The target is Hfq from Polycladospora coralii, a member of a family of bacterial RNA-binding proteins.

Target sequence: MAKKQLNIQEAFLSELKNKSIPCTMFLTNGFQYKGKVIGFDTYSVMLEADGKQQVVFKHVISTIVPSKKIDTRQYTG

The starting binder is an antibody Fv: VH: QVQLQQSGDDLVKPGASVKLSCKASGYDFALYTMDWIKQRPGQGLEWIGRIVPILRKTYYNEIFKGKATLTVDISSSTAYIQLSSLSSEDSAVYFCARLLSTSQSLAYWGQGTSVTVSS VL: DIQMTQSPASLSASVGETVTITCRTSGDISYYLAWYQQKQGKSPQLLVYNYDRLADGVPSRFSGSGSVTQYTLKISSLQPEDFGNYYCQHYGNLPFTFGGGTKVEIK

Numbering runs sequentially along each chain, not by an antibody scheme. Binder residues are marked heavy or light, and all others belong to the target. Nothing here is measured: structures and binding effects alike are computational predictions.

The site is a surface of strands and adjoining loops, including Phe26, Phe31, Gln32, Lys34 and Val65. At the start, heavy CDR-H1 hydrogen-bonds through its backbone to Gln32 and Lys34, CDR-H2 covers Phe26 and the Thr28 to Gly30 turn, and CDR-H3 and light CDR-L3 meet at Phe31. Each mutant is built from and compared with the reference, the best design so far, beginning with this one.

Suppose someone swapped in heavy Ile54Ser and Thr102Phe. Would that be an upgrade for binding? No, a large predicted downgrade. In the reference, heavy Ile54 lies against Phe26 and Val65, and heavy Thr102 against Asp50. The edits shrink one side chain and enlarge the other, but the mutant cannot be placed reliably, so neither can be singled out.

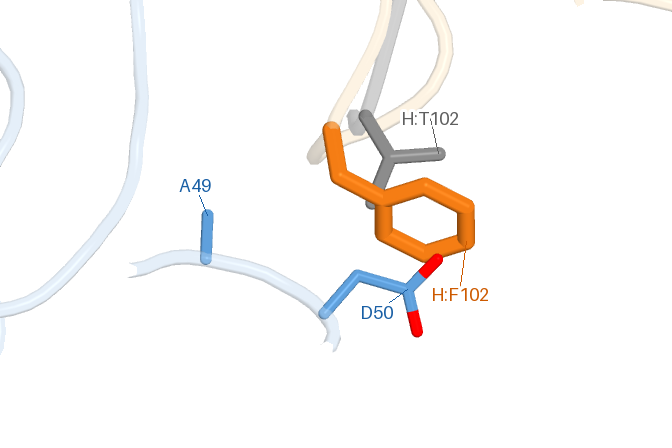
Heavy Thr102Phe near Ala49 and Asp50, with the old side chain gray, the new one orange and target residues blue. These views use one predicted model apiece and draw its polar contacts as dashes; the text goes by what most predictions agree on, which may be fewer bonds.

Do heavy Leu31Phe and Leu99Phe with light Gly92Arg improve binding? No, predicted binding is far worse. Heavy Leu31 normally rests on Val65 and bonds through its backbone to Lys34, heavy Leu99 rests on Gln32, and light Gly92 grazes Phe31. All three edits add bulk, so crowding is plausible, but there is no dependable pose to check.

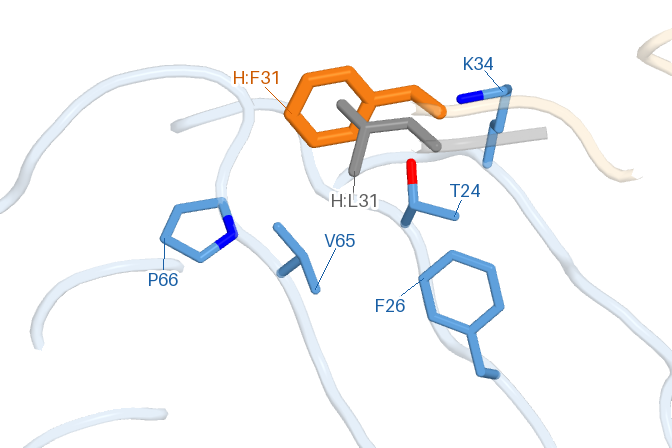
Heavy Leu31Phe with Thr24, Phe26, Lys34, Val65 and Pro66.

How would heavy Leu31Tyr and Tyr32Phe with light Leu94Ile change the interaction? They are predicted to weaken it greatly. The original residues contact Val65, Lys34 and Phe31, respectively. Removing a hydroxyl and rebranching a leucine are modest changes, which casts some suspicion on the ring at heavy 31, though the mutant's pose is too uncertain to tell.

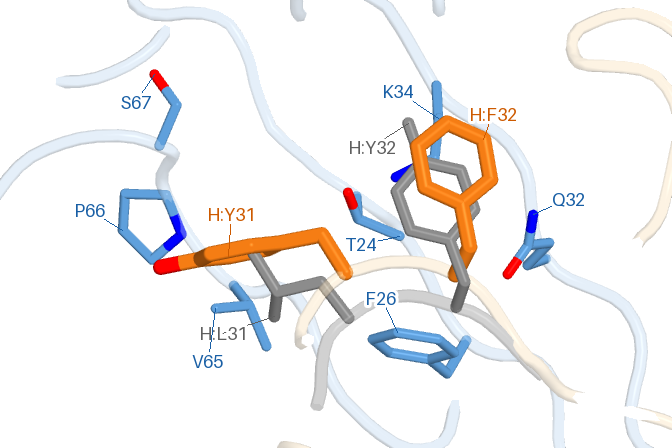
Heavy Leu31Tyr and Tyr32Phe amid target residues including Gln32, Lys34 and Val65.

Claim: the mutant with heavy Lys57Asn, Ser101Asp and Thr102Phe binds about as well as the reference. True or false? False; it is predicted to bind better and becomes the reference. Heavy Phe102 reaches Lys34 and Ala49 as well as Asp50, and a broad ring suits the nonpolar parts of these residues. Heavy 57 shifts its faint contact from Thr28 to Ser62, while heavy Asp101 only brushes Lys34, albeit with a complementary charge. The ring is a likely contributor, yet it also appeared in the first mutant, so its companions matter.

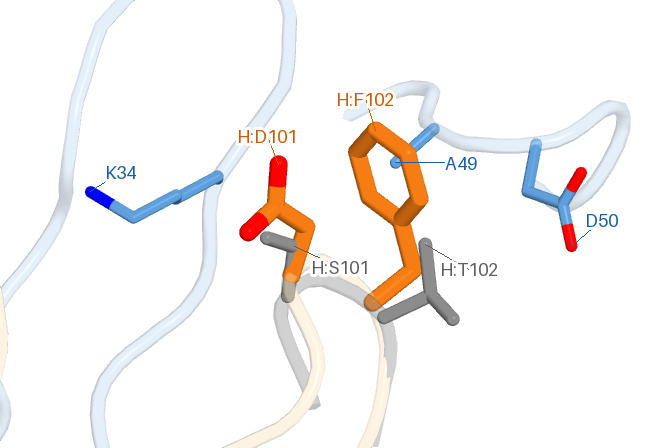
Heavy Thr102Phe and Ser101Asp beside Lys34, Ala49 and Asp50.

Are heavy Val52Phe and Gln104Leu with light Arg53Asn neutral for binding? No, they are predicted to be very detrimental, and no convincing pose emerges. Heavy Val52 sits against Phe26, where a ring may not fit. Heavy Gln104 lies on Phe31 and hydrogen-bonds to the Gln32 backbone, a bond that leucine's side chain cannot make. Any relief from removing light Arg53's positive charge near Lys52 evidently does not compensate.

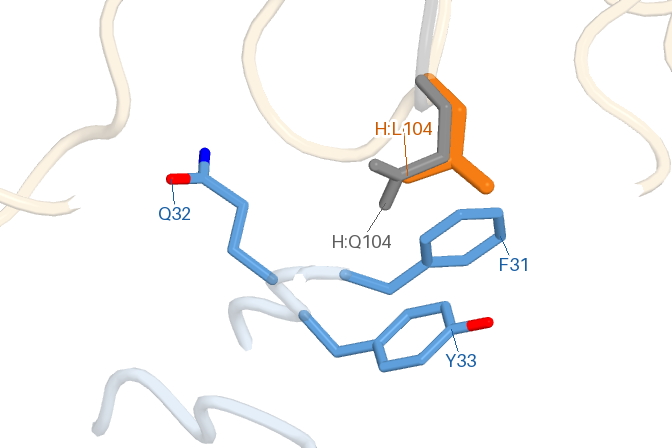
Heavy Gln104Leu near Phe31, Gln32 and Tyr33, with the mutant overlaid on the reference pose.

Verdict on heavy Leu55Ser with light Gly92Lys? Beneficial by prediction, and both are carried forward. Heavy 55 gives up its packing against Phe26 and Thr63, keeping only a trace of contact with Thr63, and light 92 still just grazes Phe31. The gains appear elsewhere: heavy Thr33 now meets Phe26 and adds a hydrogen bond to Gln32. The smaller serine may let the binder settle differently, although neither edit is tested alone.

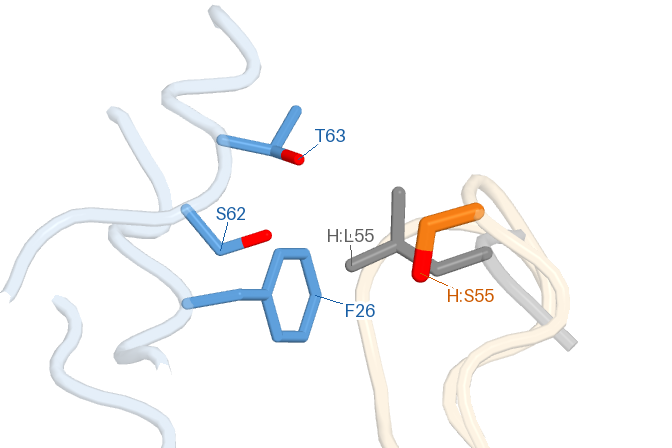
Heavy Leu55Ser beside Phe26, Ser62 and Thr63.

Suppose someone swapped in heavy Phe102Thr and light Leu94Val. Would that be an upgrade? No, a predicted downgrade. Heavy Thr102 keeps Asp50 but loses Lys34 and Ala49. Light Val94 leaves Phe31 and merely skims Asn29, and heavy Thr33 loses its added bond to Gln32. Both replacements seem too short to cover the surfaces their predecessors did.

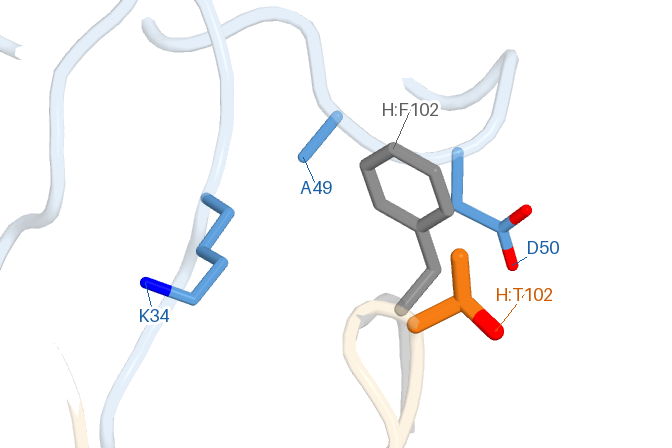
Heavy Phe102Thr with Lys34, Ala49 and Asp50.

Do heavy Leu31Gln and Tyr59Asp with light Lys92Asn improve binding? No, they make predicted binding much worse. Heavy Gln31 gains hydrogen bonds to Thr24 and the Pro66 backbone while losing contact with Ser67. Heavy Tyr59 had covered Thr28, Asn29 and Gly30 and bonded to the Thr28 backbone, whereas aspartate hardly reaches that turn. Heavy Arg50 gains packing against Gly30, and light 92 remains marginal. The new polar bonds, which cost the removal of water, probably cannot repay the lost ring.

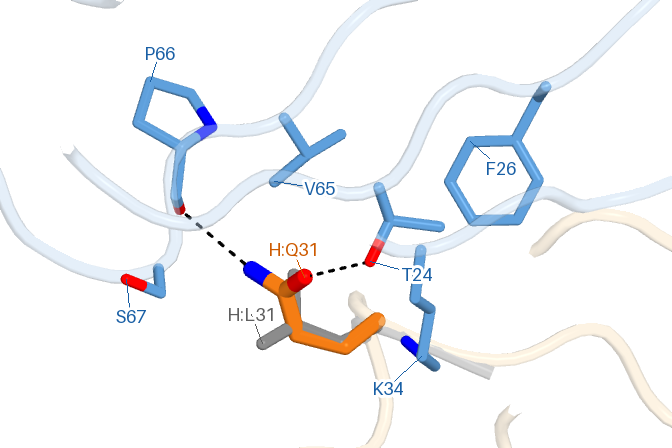
Heavy Leu31Gln among target residues including Thr24, Val65, Pro66 and Ser67.

How would heavy Leu31Ile, Asp101Gly and Phe102Tyr change the interaction? They would weaken it sharply, by prediction. Heavy Ile31 keeps Val65 and picks up Phe26, but loses Ser67 and the backbone bond to Lys34. Heavy Gly101 lacks the side chain that rests on Lys34 in the reference, and heavy Tyr102 retains only Asp50. All three edits loosen the hold on Lys34, a plausible shared cause.

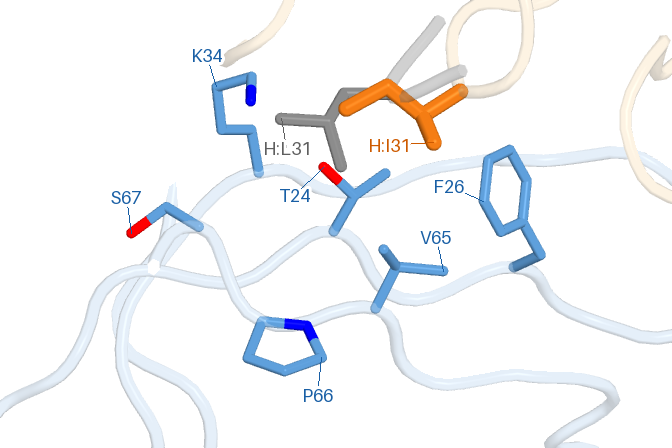
Heavy Leu31Ile near target residues including Phe26, Lys34, Val65 and Ser67.

Claim: the mutant with heavy Ser55Leu, Asn57Lys and Phe102Gly binds about as well as the reference. True or false? False; it is predicted to bind worse. Heavy Leu55 regains Phe26 and Thr63, and heavy Tyr59 bonds to the Gly30 backbone again. However, heavy Lys57 drops the hydrogen bond that asparagine makes to Ser62 in the reference, and heavy Gly102 has no lasting contact. Heavy Asp101 slips off Lys34, and heavy Thr33 loses Phe26 and its added bond to Gln32, consistent with a trade-off between heavy 55 and 33.

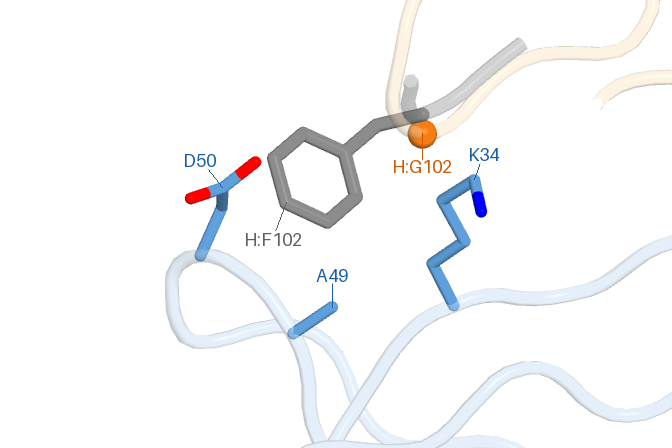
Heavy Phe102Gly next to Lys34, Ala49 and Asp50.

Are heavy Tyr32Trp, Thr33Ile and Leu99Gly neutral for binding? No, the prediction is strongly detrimental. Heavy Trp32 still lies on Lys34. Heavy Ile33 adds Phe31 and keeps its backbone bond to Gln32, but has no hydroxyl for a second bond. Heavy Gly99 lets go of Gln32, while heavy Asp101 loses Lys34 and heavy Phe102 loses Lys34 and Asp50. A flexible glycine or the bulkier neighboring loop may be displacing CDR-H3.

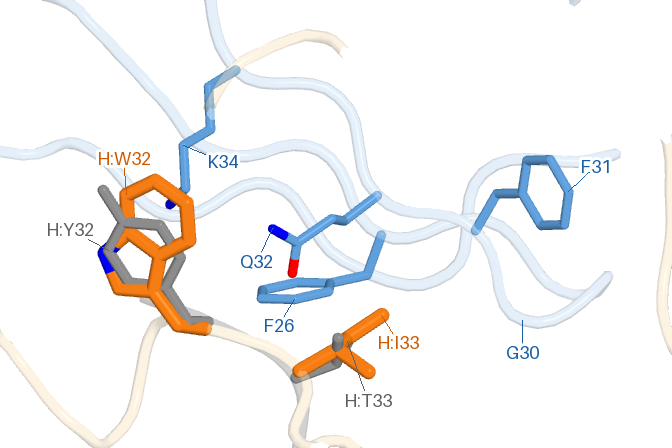
Heavy Thr33Ile and Tyr32Trp with Phe26, Gly30, Phe31, Gln32 and Lys34.

Verdict on heavy Ile54Ser, Tyr59Phe and Gln104Glu? Beneficial in the prediction, making this the new reference. Heavy Phe59 still covers Thr28 to Gly30, suggesting that the ring matters more than the hydroxyl. Heavy Glu104 preserves the Phe31 contact and the bond to the Gln32 backbone. Heavy Ser54 largely withdraws from Phe26 and Val65, while heavy Leu31 gains a backbone bond to Thr24, perhaps through a small shift in seating. The contacts only partly explain the improvement.

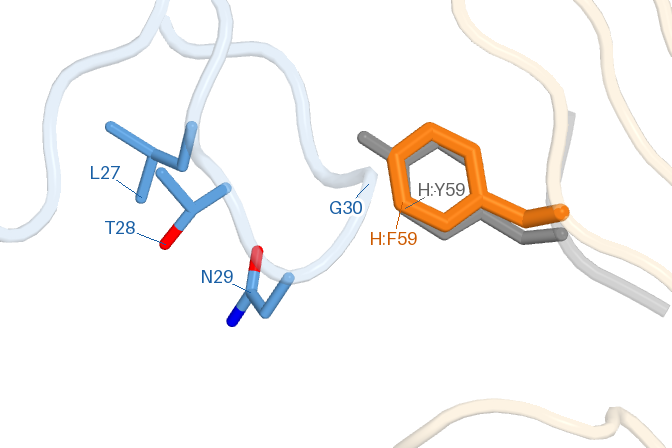
Heavy Tyr59Phe against Leu27, Thr28, Asn29 and Gly30.

Suppose someone swapped in heavy Leu31Phe and Leu100Ile. Would that be an upgrade? No, a large predicted downgrade. Heavy Phe31 keeps the backbone bonds to Thr24 and Lys34 and the contacts with Val65 and Ser67, adding packing against Cys23 and Thr24. Heavy 100 scarcely touches Gln32 either way. The contacts do not explain the loss, though strain from the ring or the branched isoleucine is possible.

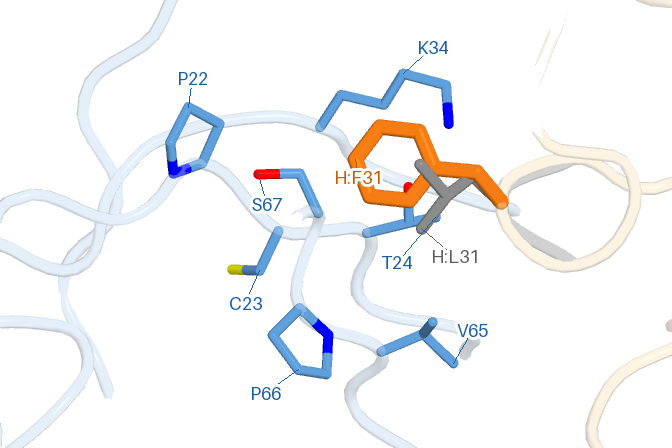
Heavy Leu31Phe among target residues including Cys23, Thr24, Lys34 and Val65.

Do heavy Tyr32Arg and Asp101Lys with light Phe96Leu improve binding? No, predicted binding is far worse. Both new heavy side chains still touch Lys34, but they bring positive charge to a positive residue, with heavy Arg32 close enough for likely repulsion. Heavy Leu31 loses its backbone bond to Lys34, and light Leu96 no longer holds Phe31, so lost aromatic packing may also contribute.

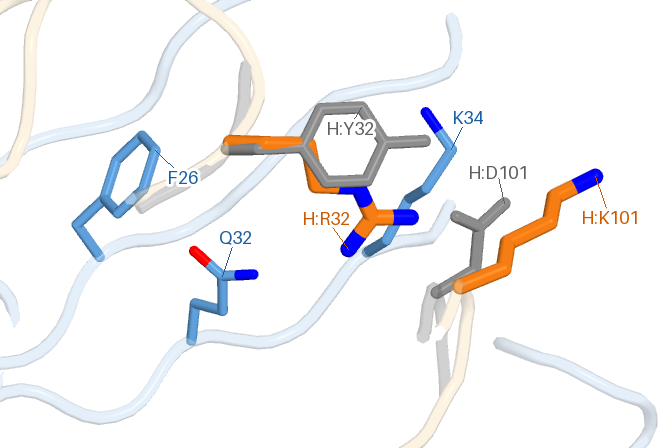
Heavy Tyr32Arg and Asp101Lys beside Phe26, Gln32 and Lys34.

How would heavy Arg50Leu with light Leu94Val change the interaction? They are predicted to weaken it severely, leaving no trustworthy pose. Leucine cannot reproduce heavy Arg50's hydrogen bond to the Gly30 backbone, and valine at light 94 fell short of Phe31 in an earlier mutant. Together they may release this part of the site.

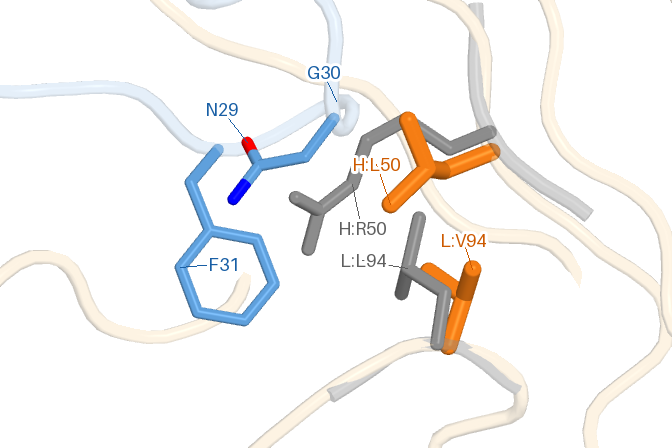
Light Leu94Val and heavy Arg50Leu near Asn29, Gly30 and Phe31, with the mutant overlaid on the reference pose.

The best design overall carries heavy Ile54Ser, Leu55Ser, Lys57Asn, Tyr59Phe, Ser101Asp, Thr102Phe and Gln104Glu, plus light Gly92Lys. It is predicted to bind far better than the start, with a confidently modelled interface.

Final sequence: VH: QVQLQQSGDDLVKPGASVKLSCKASGYDFALYTMDWIKQRPGQGLEWIGRIVPSSRNTFYNEIFKGKATLTVDISSSTAYIQLSSLSSEDSAVYFCARLLDFSESLAYWGQGTSVTVSS VL: DIQMTQSPASLSASVGETVTITCRTSGDISYYLAWYQQKQGKSPQLLVYNYDRLADGVPSRFSGSGSVTQYTLKISSLQPEDFGNYYCQHYKNLPFTFGGGTKVEIK

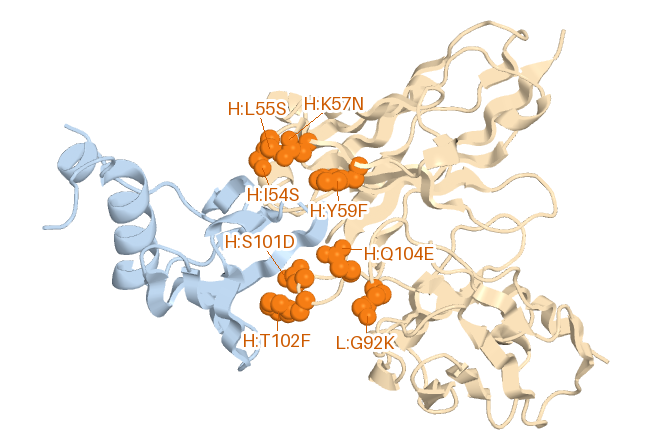
The final complex, with the target pale blue, the binder pale orange and side chains that differ from the start as orange spheres.

Because every mutant combines edits, the preferences at single positions are inferences. Around Lys34, the predictions favor heavy Tyr32, an acidic heavy Asp101 and a heavy Phe102 ring that also spans Ala49 and Asp50. They favor keeping heavy Leu31, which rests on Val65 and bonds through its backbone to Thr24 and Lys34; every mutant replacing it fares much worse.

Along Phe26 and Gln32, they favor compact heavy Thr33 and Val52, with heavy Leu99 against Gln32. Serines at heavy 54 and 55 suit the final background, with heavy Asn57 bonding to Ser62. The Thr28 to Gly30 turn is best served by a ring at heavy 59 and the hydrogen bond from heavy Arg50. Phe31 is best enclosed by light Leu94, light Phe96 and a glutamate or glutamine at heavy 104 that can also bond to the Gln32 backbone.

The predictions argue against positive charge beside Lys34, glycine at the contacting CDR-H3 positions, shorter side chains around Phe31, and bulk added simply to gain contacts.